The target is a thioredoxin domain-containing protein from Burkholderiales.

Target sequence: MLSLCAPLAAALEIVPFSAEALAQAQRADAPIALHFHSKSCGTCRLQAKAFEAMRADTGLALTLLVVDFDEDRETSRAFRVMAPGALIVLRGSVERARLLGVVEPERLRAALRSAL

Starting nanobody, numbered sequentially along the chain rather than by an antibody scheme: QVQLQESGGGLVMTGGSLRLSCAVSGRNSDRLSMAWFRQAPGKEREFVSGMNRSGSRTYSADSVKDRFTISRDKTKNTVYLQMNSLKPEDTAVYYCAASFLPPFLVSVTEKGYAYWGQGTQVTVSS

Folding the sequences together gives this model.
């Protein structure tokens, strides 16, 4: 029996940051992104809403790691993120994009695609 | 405070070679991730080549990856860009850039770099 359906490309997966997830993406030369989020940040809420809507985009196959800007100062310092609302997009060990305070969904999507 | 100074630019014929230098000074300057960018007249500044802080990983833009090589001499605290098989399209002001990034990371975006030199002109004639 022949399979008539290829597996769909993975969609955007949004999960909490972990050093292990980042290291795994680095080893696999995989696309991954970091969203630096604070609960008190209105920009962050707009960005998170845009990312959630992007889960429907089957061509946007990467993992978005949500960094708690309020509790994870070490990760923010390591990536030189001085304020919440930053999006950093990586392919393995190469930083492809860095957006600061951008809320427009099309600009956020374009940044995520730069890692694919 | 980190300081960067480029040198070695000039006029060269198509097909020629040139080596740019970036003298690096300042506190903890041996722990910097380094890159070269360039800007042609009327264009946005673009990534050319970069290296992580140990120099163990390098990454170059597709347009130059078989012609340009980034390297570092730790004893002179100097970063180089060896440019071979030069083309008129390579004409630009070349900038050295640096930042304290995670040890493994090379950034291709201007916003990844905190420190910049003043630039050196490279002109490739037909």

Every structure and outcome here is computed, and no affinity has been measured.

The first round mutates S to E at position 107, in the nanobody's CDR3, and predicted binding is much weaker. The serine hydrogen-bonds to the target's E95 and rests against it, whereas the mutant cannot be placed on the target with confidence. Glutamate is longer and brings a negative charge up to another carboxylate, so crowding and repulsion are both plausible. We keep the starting design.

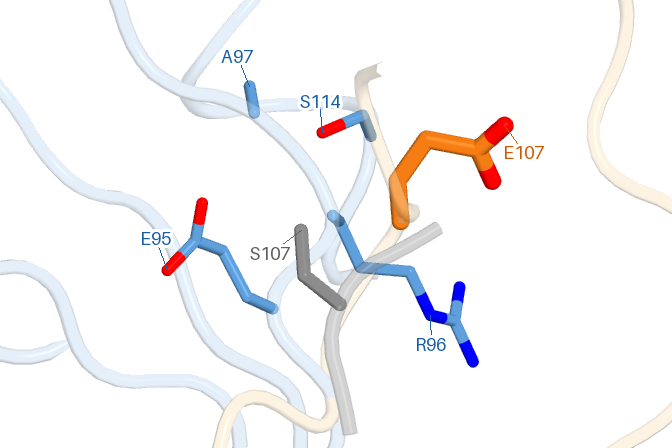
S to E at position 107 near the target's E95, R96 and A97, with the old side chain gray, the new one orange and target residues blue. Only one of the repeated predictions is pictured each time, with dashes for its possible hydrogen bonds; a bond that most other predictions lack is treated as absent in the text.

Round two combines R to K at position 57, P to A at position 102 and A to P at position 114. This variant scores far below the starting design and is dropped. Originally, R57 in CDR2 hydrogen-bonds to the target's S93, while in CDR3, P102 sits against the target's A78 and F79 and A114 grazes its R80. No reliable complex emerges afterward. Moving a proline could reshape the loop, but we cannot separate that from the change at 57.

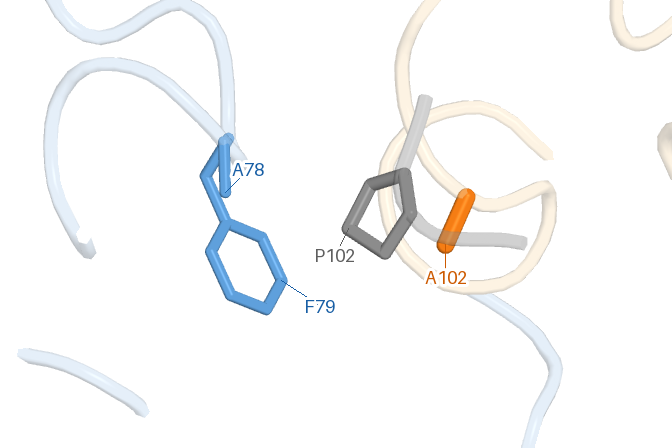
P to A at position 102, with the target's A78 and F79.

Next comes T to E at position 109, which is predicted to diminish binding sharply. This CDR3 threonine lies against the target's E95, and with glutamate there the binding mode becomes uncertain. As at 107, a longer, acidic side chain probably makes a poor neighbor for E95. The threonine stays.

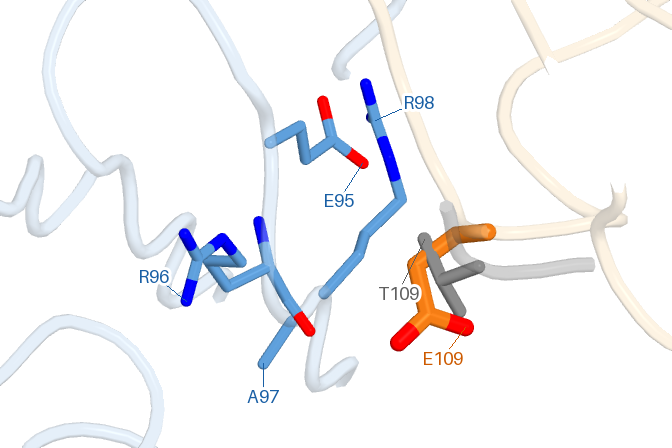
T to E at position 109, beside the target's E95 through R98.

With S to D at position 99, also in CDR3, the nanobody is expected to be a far weaker binder, so we leave this mutation behind. The serine hydrogen-bonds to R80, in a target loop. One might expect aspartate to turn that into a salt bridge, yet the mutant has no well-defined position on the target. The contacts do not tell us why.

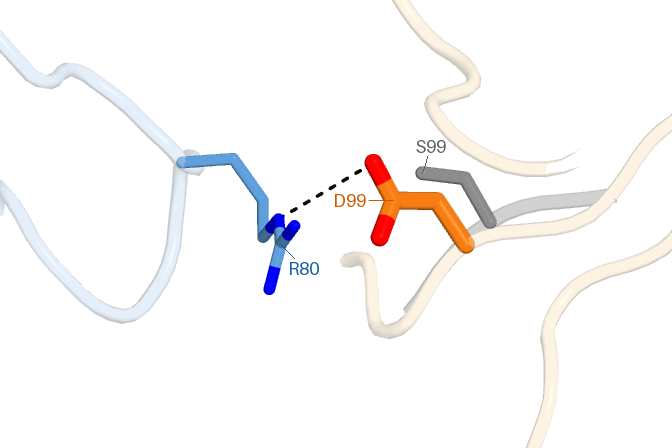
S to D at position 99, with the target's R80.

Round five makes three mutations: R to S at position 57, L to N at position 105 and S to R at position 107. Together they score far below the starting design, which remains the best design so far. They replace the side chains that hydrogen-bond to the target's S93 and E95, along with a CDR3 leucine that contacts its F79, S93 and E95. Arginine at 107 might seem a natural partner for E95, but the combination gives no trustworthy complex, and we cannot single out a cause.

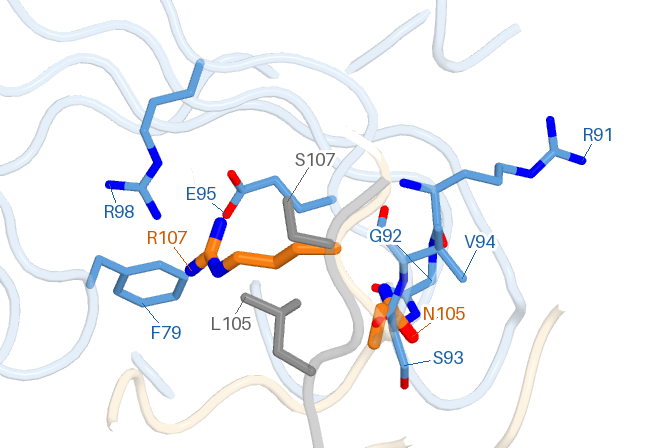
L to N at position 105 and S to R at position 107, near the target's F79, S93, V94 and E95.

In round six, F to W at position 104 is predicted to boost binding greatly. The CDR3 phenylalanine touches the target's Q26 and S93. Tryptophan keeps both and also reaches L22 and F79, two hydrophobic residues on target helices, while the binder's neighboring L105 gains contact with the target's V94. The larger ring system seems to cover this largely nonpolar patch more completely. This becomes the best design so far, and we carry W104 forward.

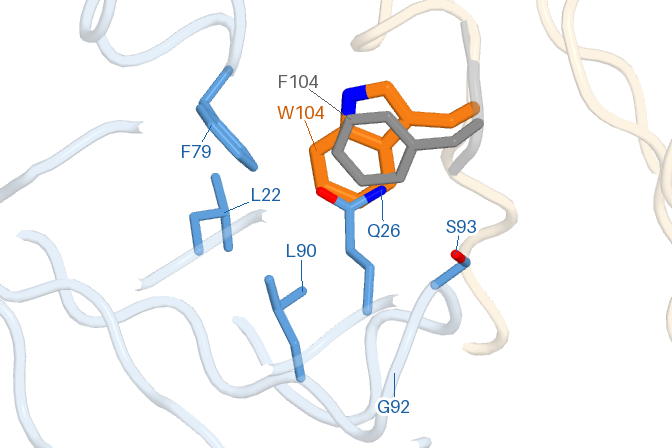
F to W at position 104, among the target's L22, Q26, F79 and S93.

Round seven tries S to F at position 107, and the result is predicted to bind far more weakly than the best design so far. Phenylalanine cannot make the serine's side-chain hydrogen bond to the target's E95, and no dependable pose is found. Variants with an acidic, a basic and an aromatic residue here have all fared badly, although the arginine came with other mutations. That suggests a need for something small and polar, and S107 stays.

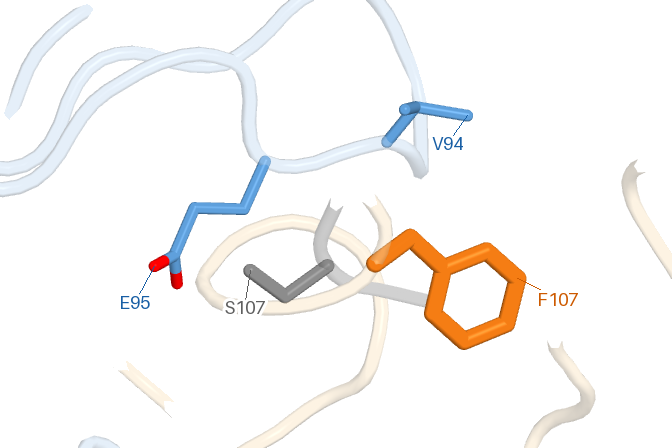
S to F at position 107, with the target's V94 and E95.

Round eight brings together L to K at position 105, V to I at position 106 and A to G at position 114. Predicted binding falls steeply, and none is kept. Beforehand, the binder's L105 nestles against the target's F79, V94 and E95, its V106 makes backbone hydrogen bonds with S93 and E95, and its A114 contacts R80. Afterward the arrangement is unresolved. Lysine would put a charge on a partly hydrophobic surface and glycine could loosen the loop, but this round cannot apportion the loss.

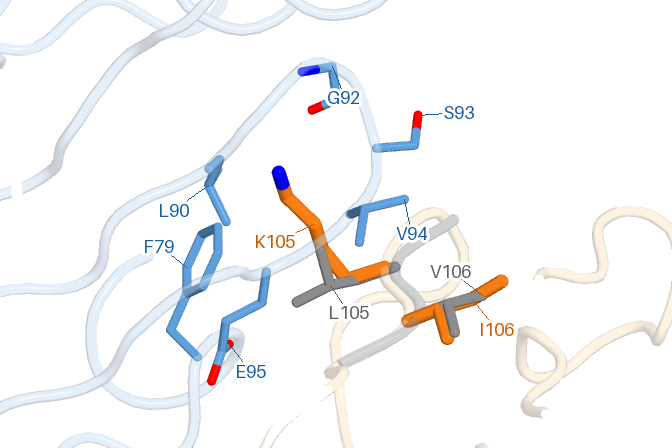
L to K at position 105 and V to I at position 106, near the target's F79, S93, V94 and E95.

Taken alone, V to I at position 106 leaves predicted binding essentially unchanged. The backbone hydrogen bonds to the target's S93 and E95 survive, and the binder's T109 trades its packing against E95 for a hydrogen bond. Position 106 works through its main chain, which probably explains why an extra carbon matters little. This also points to position 105, position 114 or the combination as the trouble in the previous round. We retain valine.

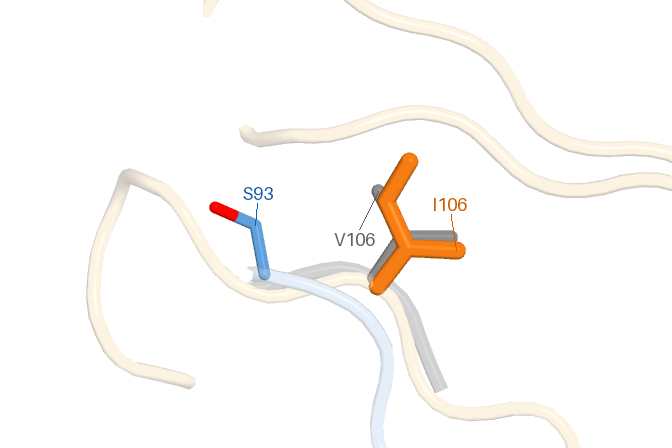
V to I at position 106, with the target's S93.

Round ten changes G to A at position 112 in CDR3, and predicted binding is stronger. The glycine's backbone hydrogen bond to the target's R80 is lost, and alanine only brushes R80, E95 and R98. Around it, however, the binder's L101 comes to rest on R80, and its T109 gains contact with R98 and hydrogen-bonds to E95 in place of packing there. Alanine restricts the backbone more than glycine does, so the benefit may come from settling the loop. A112 joins W104 in the best design so far.

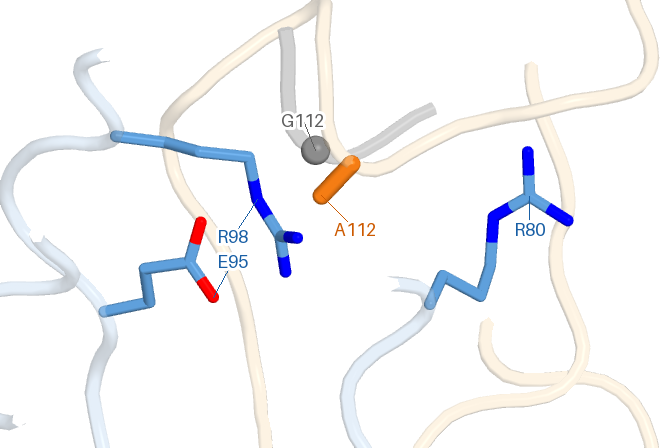
G to A at position 112, near the target's R80, E95 and R98.

Round eleven reverts W to F at position 104 and scores far below the best design so far. Phenylalanine now reaches the target's L22 as well as Q26 and S93, but it loses F79. Both comparisons at this position thus favor tryptophan, and in both only tryptophan touches F79. Spanning from L22 to F79 is likely what makes it valuable, and we keep it.

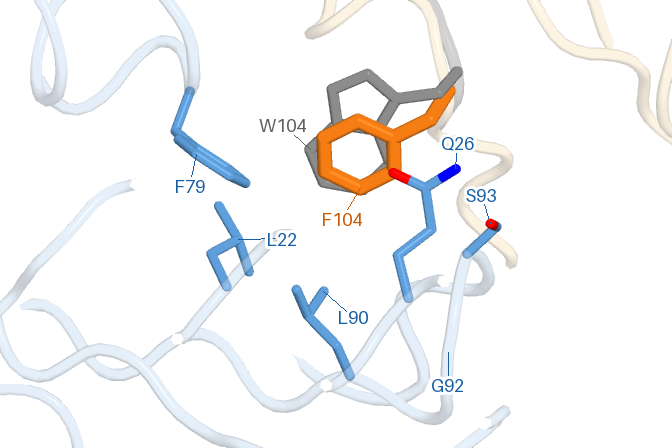
W to F at position 104, among the target's L22, Q26, F79 and S93.

Mutating L to E at position 101 gives what is expected to be a much weaker binder. This CDR3 leucine leans on the target's R80, and the glutamate variant cannot be confidently positioned. Arginine has a hydrocarbon stem as well as a charged tip, and nonpolar contact with that stem may be what matters here. As at 99, offering R80 an opposite charge does not help, and L101 stays.

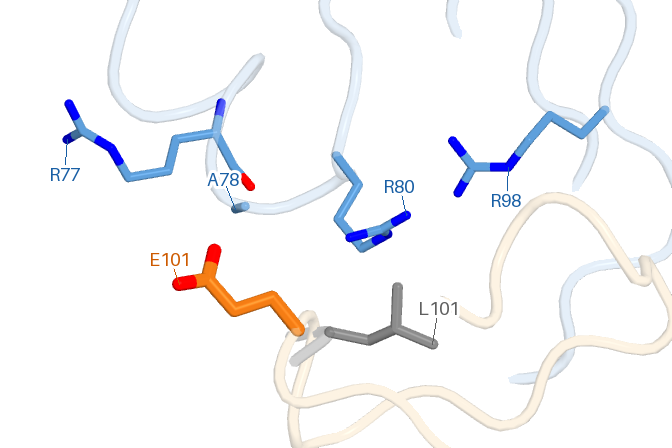
L to E at position 101, with the target's R77, A78, R80 and R98.

Round thirteen makes three CDR3 mutations, F to E at position 100, V to I at position 108 and K to E at position 111, and the variant is predicted to bind more tightly. The binder's residue 100 only skims the target's A78 and R80, before and after. Like valine, I108 forms a backbone hydrogen bond with the target's E95 and lies against R96. Residue 111 switches from the target's L100 to its R98, which the binder's T109 stops contacting. Glutamates near R80 and R98 could improve charge complementarity, but no salt bridge appears and no mutation can be credited individually. All three enter the best design so far.

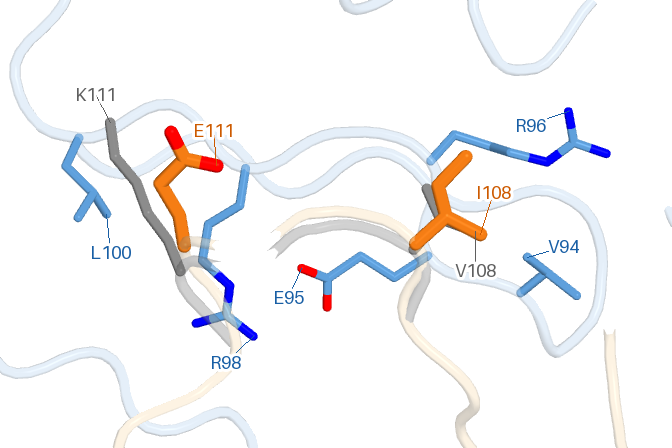
V to I at position 108 and K to E at position 111, along the target's E95, R96, R98 and L100.

Round fourteen revisits V to I at position 106, which scores about level with the best design so far. The backbone hydrogen bonds to the target's S93 and E95 again persist. Either branched side chain appears to support this pairing, and valine remains.

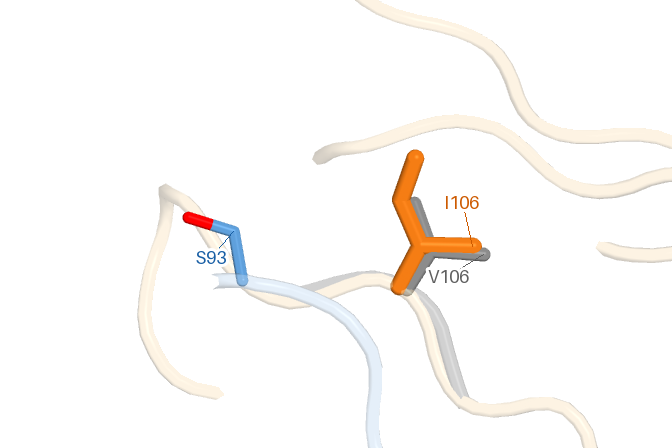
V to I at position 106, beside the target's S93.

In CDR1, R to S at position 31 makes no appreciable difference to predicted binding. Neither residue holds a lasting contact with the target, which presumably is why losing a long, charged side chain goes unnoticed. The mutation is not adopted.

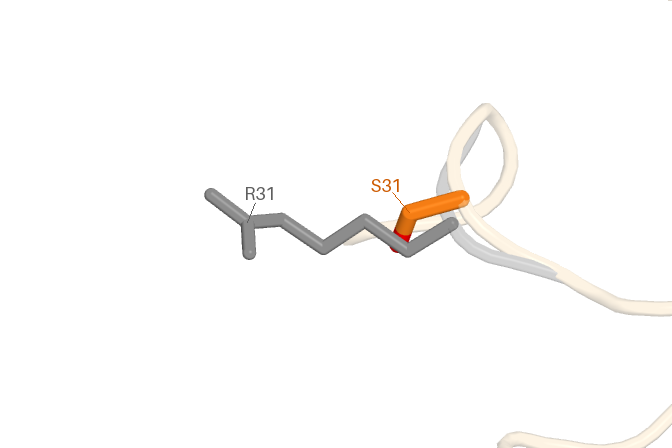
R to S at position 31, with no target residue close enough to draw.

Next door, L to Y at position 32 is predicted to bind about as well as the best design so far. Neither leucine nor tyrosine engages the target consistently, so the aromatic ring seems to have nothing to reach. We keep leucine.

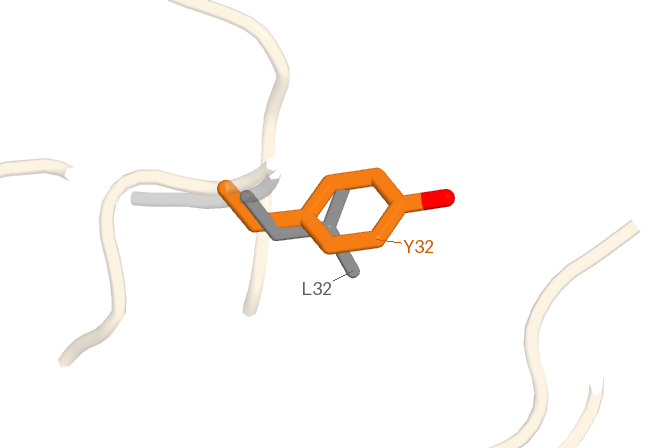
L to Y at position 32, with no target residue near enough to show.

Round seventeen tests L to N at position 105 by itself, and predicted binding is far weaker. Asparagine makes a hydrogen bond to the target's E95 but gives up the leucine's packing against F79, V94 and E95. One polar bond apparently cannot replace that nonpolar cover. This fits the poor showing of the earlier combinations with asparagine or lysine here, and L105 stays.

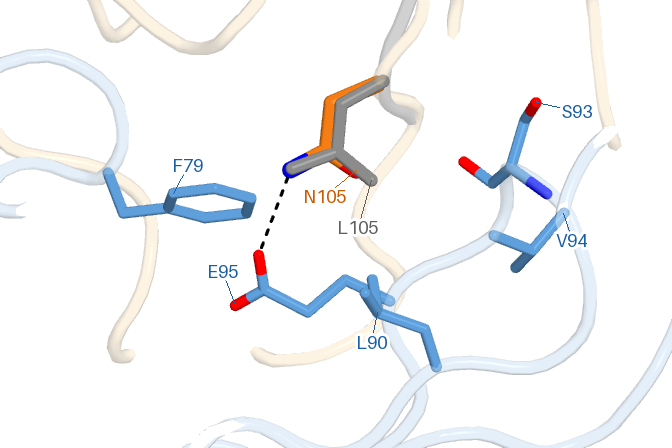
L to N at position 105, with the target's F79, S93, V94 and E95.

The best design overall is the one from round thirteen, which has a confidently modelled interface and is predicted to bind far more tightly than the start. It carries F to E at position 100, F to W at 104, V to I at 108, K to E at 111 and G to A at 112.

Final sequence: QVQLQESGGGLVMTGGSLRLSCAVSGRNSDRLSMAWFRQAPGKEREFVSGMNRSGSRTYSADSVKDRFTISRDKTKNTVYLQMNSLKPEDTAVYYCAASELPPWLVSITEEAYAYWGQGTQVTVSS

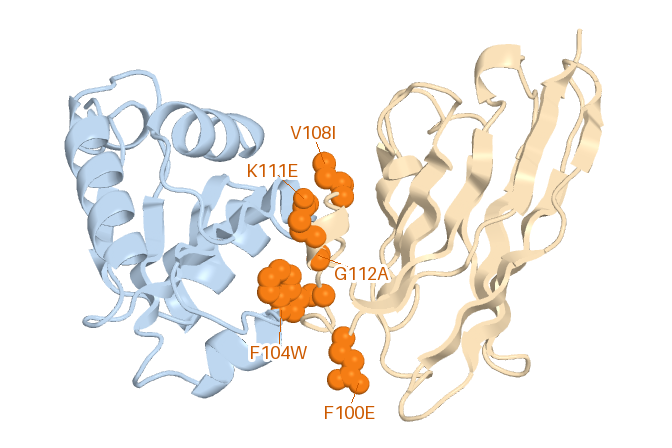
The whole final complex, with the target pale blue, the binder pale orange and side chains that differ from the start as orange spheres.

For this target, the predictions favor a CDR3 that covers the hydrophobic surface around F79 and runs along the strand that includes E95. The clearest preferences are tryptophan at binder position 104, spanning the target's L22, Q26, F79 and S93, and leucine at 105, against F79, V94 and E95. Binder positions 106 and 108 pair with the target through their backbones, and valine or isoleucine suits either. Small hydroxyl-bearing residues are favored beside the target's charges: S107 and T109 at E95, and S99 at R80. Leucine is preferred to glutamate at 101, and alanine to glycine at 112. The binder's P102 on A78 and F79, R57 on S93 and Y59 on V94 complete the interface, though none was tested alone, and E100, I108 and E111 are supported only as a set.

The predictions argue against a smaller ring at 104, polar residues at 105, larger side chains at 107, and acids at 99, 101, 107 or 109, even where a nearby target arginine makes one tempting. The mutations tried at CDR1 positions 31 and 32, which lack steady contact with the target, offer no predicted gain.